# Shaping a minibinder against HmuY

A histidine, set among strands that also carry tyrosines and an isoleucine, marks this site on the HmuY protein from Dyadobacter. Nearby loops add a methionine and a charged stretch. The binder, an 87-residue miniprotein, meets the site with two helices.

Target sequence: MLKSIIFSISTLMIPVMPEARDILPIKTSLEIISNPAKPEIKVIKDFSAATKPNTYNYISLLTGAEVSQEDARTNKWDLAFSGTTILVNGGTSGPGKGAALILEKPFDTVSEAPKEGYKTDDGSGNAIASGSGNSWYKYDMNVHAILPITGRTVVVRTAEGKLVKIEFISYYKGAPEDVPTEESKYYTFRYALADESGKF

Starting binder: MKKEKKKEMRKIIYKLLDKVFEDLKKRFEKKGIDLETFYELFFKHFMQMEDEFDEEFEENPPGFTEESIEKIVKKLKKDILEEFEKQ

In silico complex, binder last:
Amino acid sequence: MLKSIIFSISTLMIPVMPEARDILPIKTSLEIISNPAKPEIKVIKDFSAATKPNTYNYISLLTGAEVSQEDARTNKWDLAFSGTTILVNGGTSGPGKGAALILEKPFDTVSEAPKEGYKTDDGSGNAIASGSGNSWYKYDMNVHAILPITGRTVVVRTAEGKLVKIEFISYYKGAPEDVPTEESKYYTFRYALADESGKF
Amino acid sequence: MKKEKKKEMRKIIYKLLDKVFEDLKKRFEKKGIDLETFYELFFKHFMQMEDEFDEEFEENPPGFTEESIEKIVKKLKKDILEEFEKQ
């Protein structure tokens, strides 16, 4: 499982020569760094957002599984997708404690969930805002593609109050690296749950 | 195959969309409308066009042709120009 990746693999600071080394307590530093608990990273591939208008596909971030639309009015789901629109399970979109905020920080550098600043879905808009540049994605007019914004991490509070950091990877089926002529409306993203102290 | 035809039609519509984008950009610039406003309007209609392309292709893949693409792009251009006149 992903917890074993907690070792910070310093590539090393060193091919450190034992003889040249007046310089290297680095192994010791590496082992200390490699010891901190790291969150289990979960990956969702090709989750469909190809729905009719005003219809959503629902997912639980606890299980990583799709939730039936019959359960839309329950706390069983955490995110809902339709095209580029993402709902949280809270406010006007569901009965849960769901909320979100956007951090201008790369996923791997987010070590703690913010304590404040979460918004839910309400009459002023969704917690994960719609529109190019406003939350997780940008429309690139040169390639006619919807691309995740590099250096942004979405922090989601689940229906039951757990905190999750998310990096969106692709809006296209198969998460292609190049010009996206593949089917759009298929989300690939990775995420991690915070521990009880709010740490990743 | 159906999947490969859809990819080819998407390449064609994007090439036509490039031409429409540049034409509309020039029109907005001549009216003095800032590029940010144009980009937001274009993106809104791009998303609607994507939905229409997917719906029409899936409804009748053998009957989806370059003429279908021309109609879709003409509608996008028309809708953008109508909102342009409201600016």

All structures and binding effects here come from computation, not experiment. Each round makes one or more swaps in the incumbent, the best design so far, and is judged against it.

## Round 1: Phe43 to His

Problem: What happens when the binder's Phe43, on helix 2, becomes His?

Solution: Computed binding drops sharply. Phe43 rests against the target's Ser132, Tyr137, Tyr139 and Ile146, whereas the His variant yields no reliable model of the complex. A smaller, more polar ring probably suits this largely hydrophobic patch poorly.

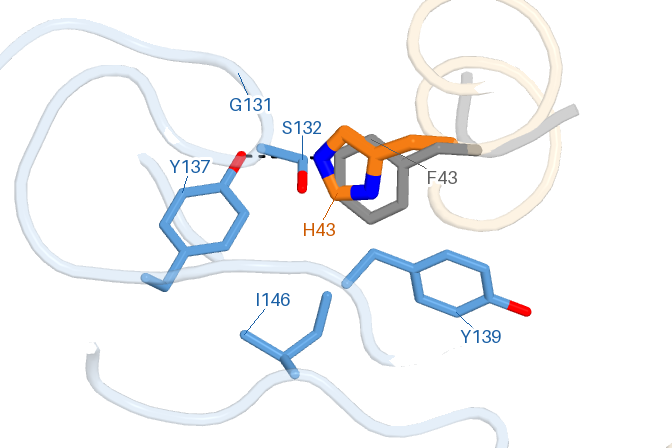
Phe43 to His near the target's Tyr137, Tyr139 and Ile146, with the old side chain gray, the new one orange and target residues blue. These views use one predicted model apiece and draw its polar contacts as dashes; a bond that most other predictions lack is treated as absent in the text.

## Round 2: Met47 to Phe

Problem: How does the binder fare with Phe replacing Met47 on helix 2?

Solution: It underperforms badly in silico. Met47 lies against the target's Thr84 and Ile146, and with Phe the binder cannot be placed with confidence. A rigid ring may need more room than the flexible Met chain does.

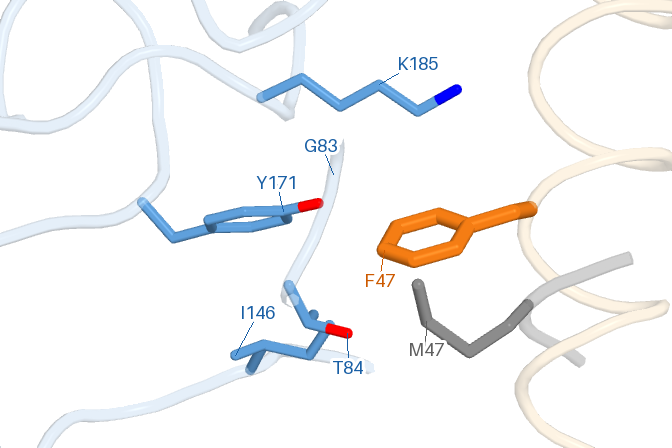
Met47 to Phe, with the target's Thr84, Ile146 and Tyr171.

## Round 3: Tyr14 to Leu

Problem: What follows from swapping the binder's Tyr14, on helix 1, for Leu?

Solution: Computed binding stays about level, and the incumbent remains. Tyr14 leans on the target's His144, while Leu only grazes Val143, His144, Pro180 and Thr181. The binder's Phe21 now reaches His144 and its Glu50 hydrogen-bonds to the target's Ser184, which may compensate.

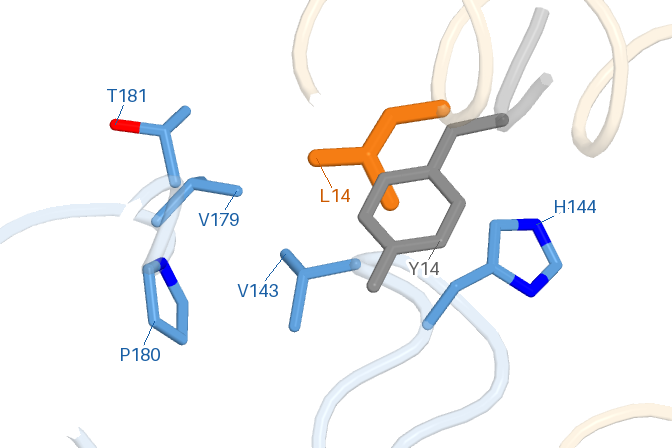
Tyr14 to Leu, with the target's Val143, His144, Pro180 and Thr181.

## Round 4: Phe43 to Trp

Problem: How does Trp compare with Phe at binder position 43?

Solution: The swap is predicted to diminish binding greatly. No dependable arrangement replaces the fit of Phe against the target's Tyr137, Tyr139 and Ile146. Trp is aromatic but larger, so the patch seems to select for shape as well as chemistry.

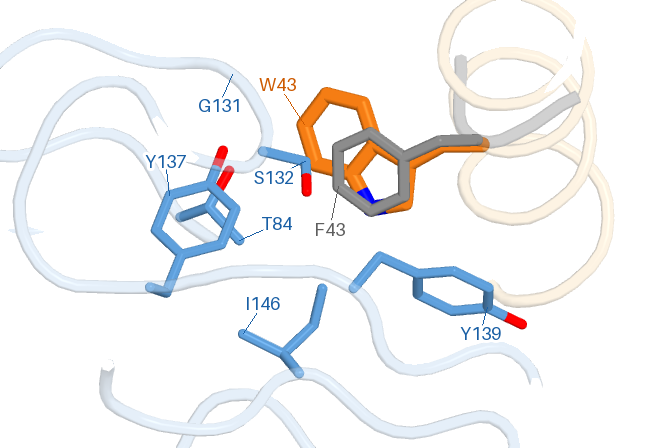
Phe43 to Trp, with the target's Ser132, Tyr137, Tyr139 and Ile146.

## Round 5: Glu50 to Arg

Problem: What does reversing a charge on helix 2, Glu50 to Arg, do?

Solution: Computed binding goes far down. The binder's Glu50 only brushes the target's Ser184, yet the Arg variant has no trustworthy docked structure. So light a contact does not explain the loss; the added length or positive charge could be responsible.

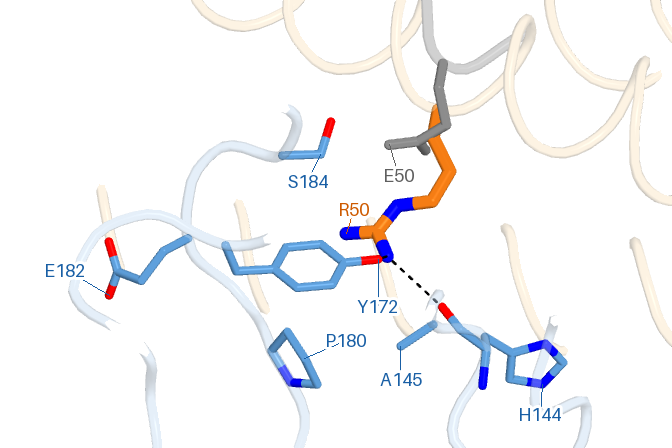
Glu50 to Arg, with the target's Pro180, Glu182 and Ser184.

## Round 6: Asp54 to Gln

Problem: What is the effect of turning the binder's Asp54, on helix 2, into Gln?

Solution: The variant underperforms by a wide margin in silico. Asp54 sits near the target's Glu183, so a neutral amide should ease repulsion between like charges. Instead the modelled complex becomes unreliable, which that contact cannot account for.

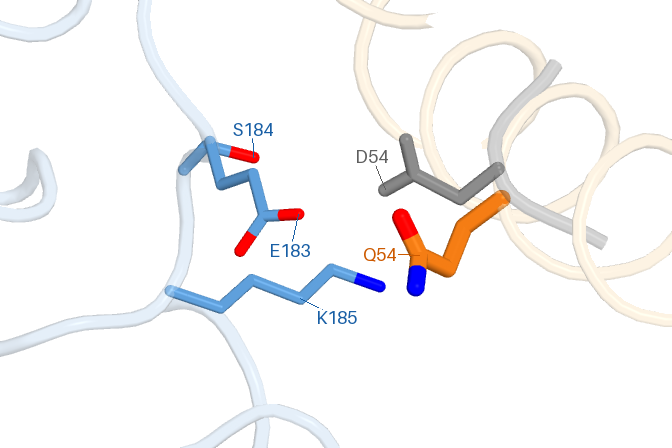
Asp54 to Gln, with the target's Glu183, Ser184 and Lys185.

## Round 7: Asp54 to Ser

Problem: And if the binder's Asp54 becomes the smaller Ser?

Solution: This too is predicted to diminish binding severely, leaving no convincing placement. Long and short neutral replacements fare alike, which suggests the carboxylate matters. Attraction to the target's nearby Lys185 might outweigh repulsion from Glu183.

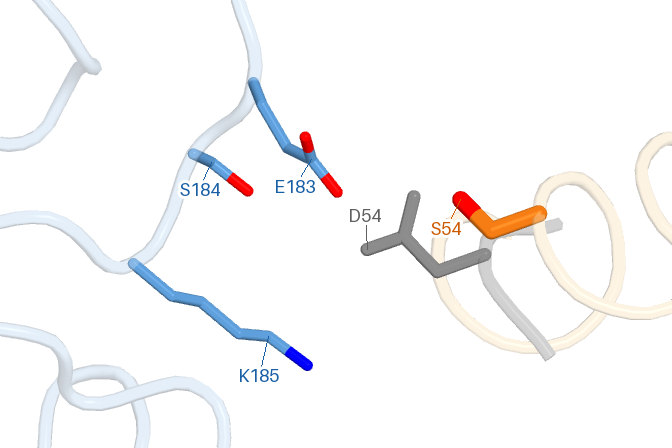
Asp54 to Ser, with the target's Glu183, Ser184 and Lys185.

## Round 8: Met47 to Leu

Problem: How does Leu do in place of the binder's Met47?

Solution: Leu is predicted to boost binding, and this design becomes the incumbent. It touches the target's Thr84 and Ile146 more lightly than Met does, so the contacts do not explain the gain. Leu favors helices and has a shorter reach than Met or Phe, which may suit a cramped spot.

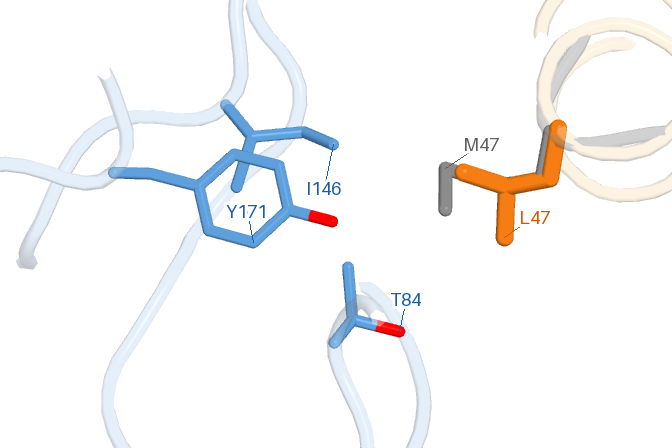
Met47 to Leu, with the target's Thr84, Ile146 and Tyr171.

## Round 9: Phe43 to His

Problem: With Leu47 in the binder, what does Phe43 to His do?

Solution: Computed binding goes down. This time His settles against the target's Ser132, Tyr137 and Tyr139 and hydrogen-bonds to Tyr137, while the binder's Glu50 bonds to the target's Ser184. However, the contact Phe makes with Ile146 is gone, and the new polar bonds apparently cannot repay the lost hydrophobic packing.

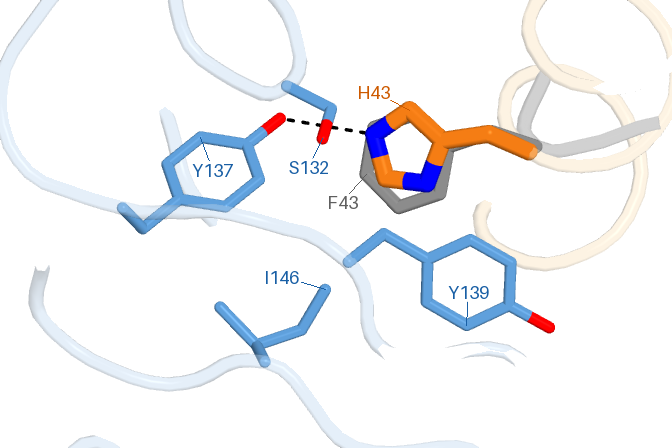
Phe43 to His, with the target's Ser132, Tyr137, Tyr139 and Ile146.

## Round 10: Tyr14 to Leu

Problem: How does Tyr14 to Leu fare in the binder carrying Leu47?

Solution: It performs about as well as the incumbent in silico and is not kept. Leu merely skims the target's His144, where Tyr presses on it, and the binder's Arg10 stops packing against Thr181. In possible compensation, the binder's Phe21 and Phe42 meet His144, and its Glu50 hydrogen-bonds to Ser184.

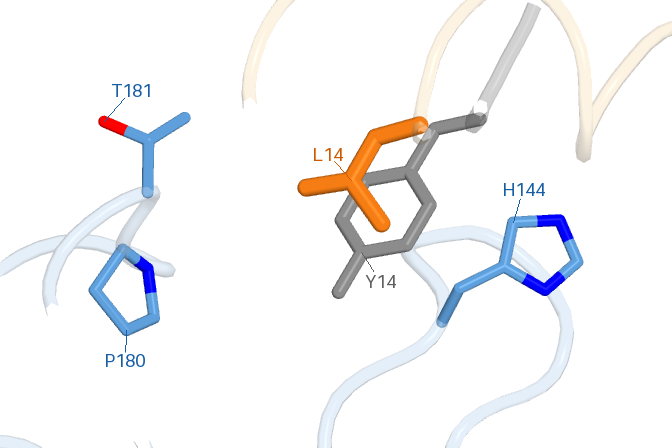
Tyr14 to Leu, with the target's His144, Pro180 and Thr181.

## Round 11: Phe43 to Asn

Problem: What comes of putting Asn at the binder's position 43?

Solution: Computed binding falls steeply, and no credible complex emerges. A short polar amide probably cannot cover the target's Tyr137, Tyr139 and Ile146 as Phe does. Together with His and Trp, it points to a need for a nonpolar ring of Phe's size.

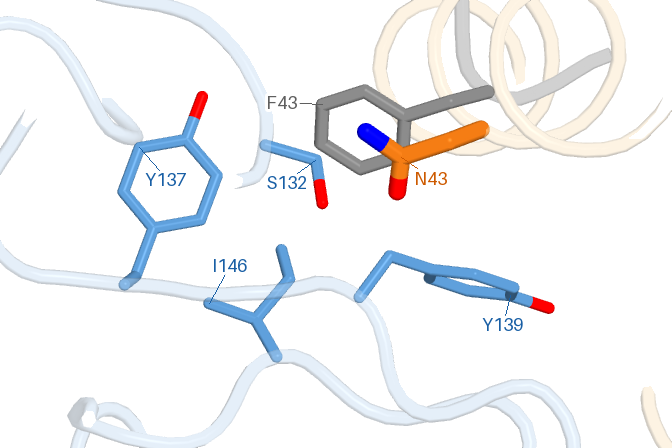
Phe43 to Asn, with the target's Ser132, Tyr137, Tyr139 and Ile146.

## Round 12: Tyr39 to His

Problem: What happens when the binder's Tyr39, on helix 2, becomes His?

Solution: The variant outperforms the incumbent in silico and takes its place, keeping Leu47. Both rings lie against the target's Met141, so the contacts reveal no clear cause. The smaller ring may sit more comfortably beside this loop.

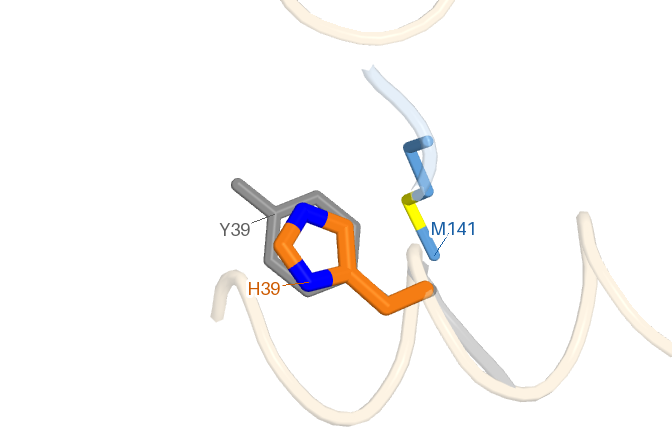
Tyr39 to His, with the target's Met141.

## Round 13: Tyr14 to Leu and Phe46 to Met

Problem: What results from pairing Tyr14 to Leu on helix 1 with Phe46 to Met on helix 2?

Solution: The pair is predicted to diminish binding. Leu14 again only grazes the target's His144, and Met46 keeps the contact Phe has with Tyr139 but loses His144. The binder's Phe21 and Phe42 gain contact with that histidine, apparently not enough. Leu14 alone is neutral in earlier designs, which casts suspicion on Met46, although that swap is never tested alone.

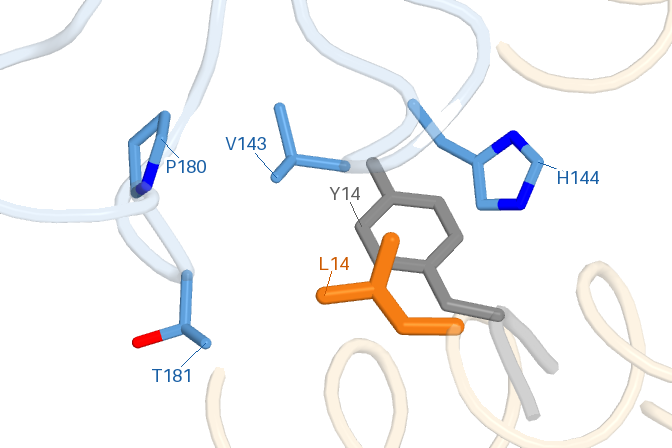
Tyr14 to Leu, with the target's Val143, His144, Pro180 and Thr181.

## Round 14: Phe21 to Gln and Leu41 to Ile

Problem: How does the binder respond to Phe21 to Gln on helix 1 together with Leu41 to Ile on helix 2?

Solution: Computed binding goes up, and both swaps join the incumbent. Gln21 stays against the target's Met141, as Phe does, and neither Leu41 nor Ile41 has a lasting contact with the target. The binder's Phe38 now meets Met141, while its His39 lies against Tyr139 and hydrogen-bonds to that residue's backbone. Helix 2 may be better seated, but neither swap can be credited separately.

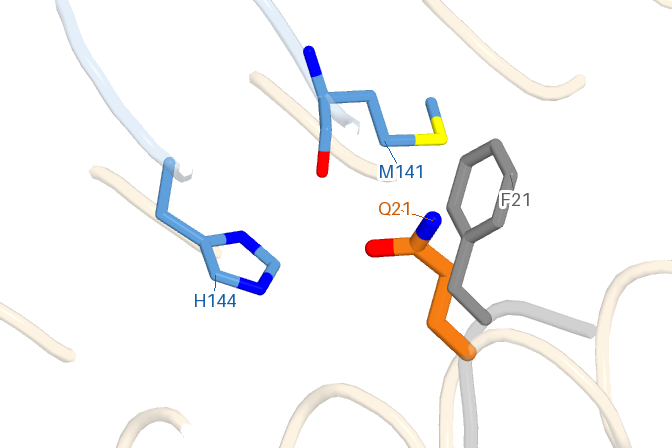
Phe21 to Gln, with the target's Met141 and His144.

## Round 15: Phe42 to Ser and Phe43 to His

Problem: What happens when neighbors on helix 2 change together, Phe42 to Ser and Phe43 to His?

Solution: The design underperforms heavily in silico. Ser42 keeps the target's Met141 but loses Tyr139, and His43 retains only Ser132, giving up Gly131, Tyr137, Tyr139 and Ile146. The binder's His39 and Arg10 lose their hydrogen bonds to the target's backbone, and Arg10 its salt bridge to Glu183. Although the binder's Leu47 gains packing against Ile146, stripping the hydrophobic center seems to loosen the wider interface. The share due to Ser42 is unknown.

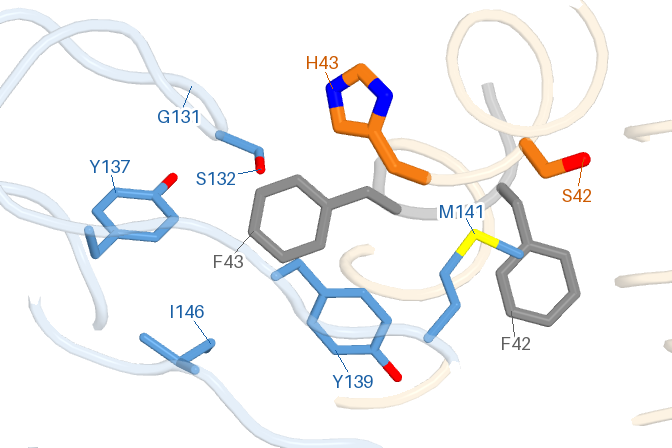
Phe42 to Ser and Phe43 to His, with the target's Tyr137, Tyr139, Met141 and Ile146.

## Round 16: Asp18 to Ser

Problem: What does swapping the binder's Asp18, on helix 1, for Ser do?

Solution: Predicted binding is essentially unchanged, so Asp18 stays. Both side chains hydrogen-bond to the target's His144, suggesting that a polar partner suffices here without a negative charge.

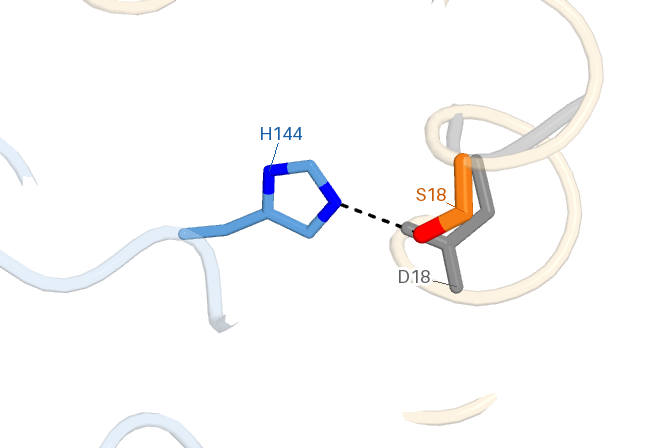
Asp18 to Ser, with the target's His144.

## The final design

The best design is the incumbent from round 14, combining Met47 to Leu, Tyr39 to His, Phe21 to Gln and Leu41 to Ile. It far outperforms the starting binder in silico, and its interface is predicted with confidence.

Final binder: MKKEKKKEMRKIIYKLLDKVQEDLKKRFEKKGIDLETFHEIFFKHFLQMEDEFDEEFEENPPGFTEESIEKIVKKLKKDILEEFEKQ

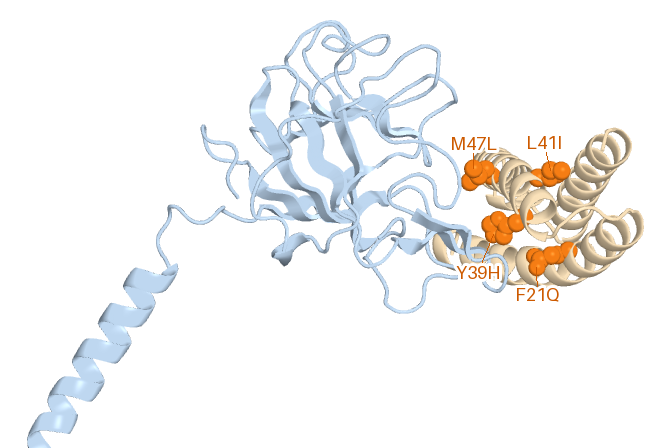
The whole final complex, with the target pale blue, the binder pale orange and side chains that differ from the start as orange spheres.

## What this target wants

The predictions favor a hydrophobic center on the binder's helix 2. Phe43 covers the target's Tyr137, Tyr139 and Ile146, flanked by Phe42 and Phe46, which both meet Tyr139. Position 47 does best with compact, aliphatic Leu. Around the target's Met141, the favored arrangement is the binder's Gln21, Phe38 and His39, with His39 also bonding to the backbone of Tyr139.

The target's His144 accepts some variety: Tyr or Leu at binder position 14, and Asp or Ser as a hydrogen-bond partner at 18. At the charged loop, the binder's Lys6, Lys7 and Arg10 pair with the target's Glu182 and Glu183, while its Asp51 and Asp54 both pair with Lys185 in the final model.

The predictions argue against polar or larger replacements for Phe43, Phe at 47, Arg at 50, and neutralizing Asp54, even though it lies beside a like charge.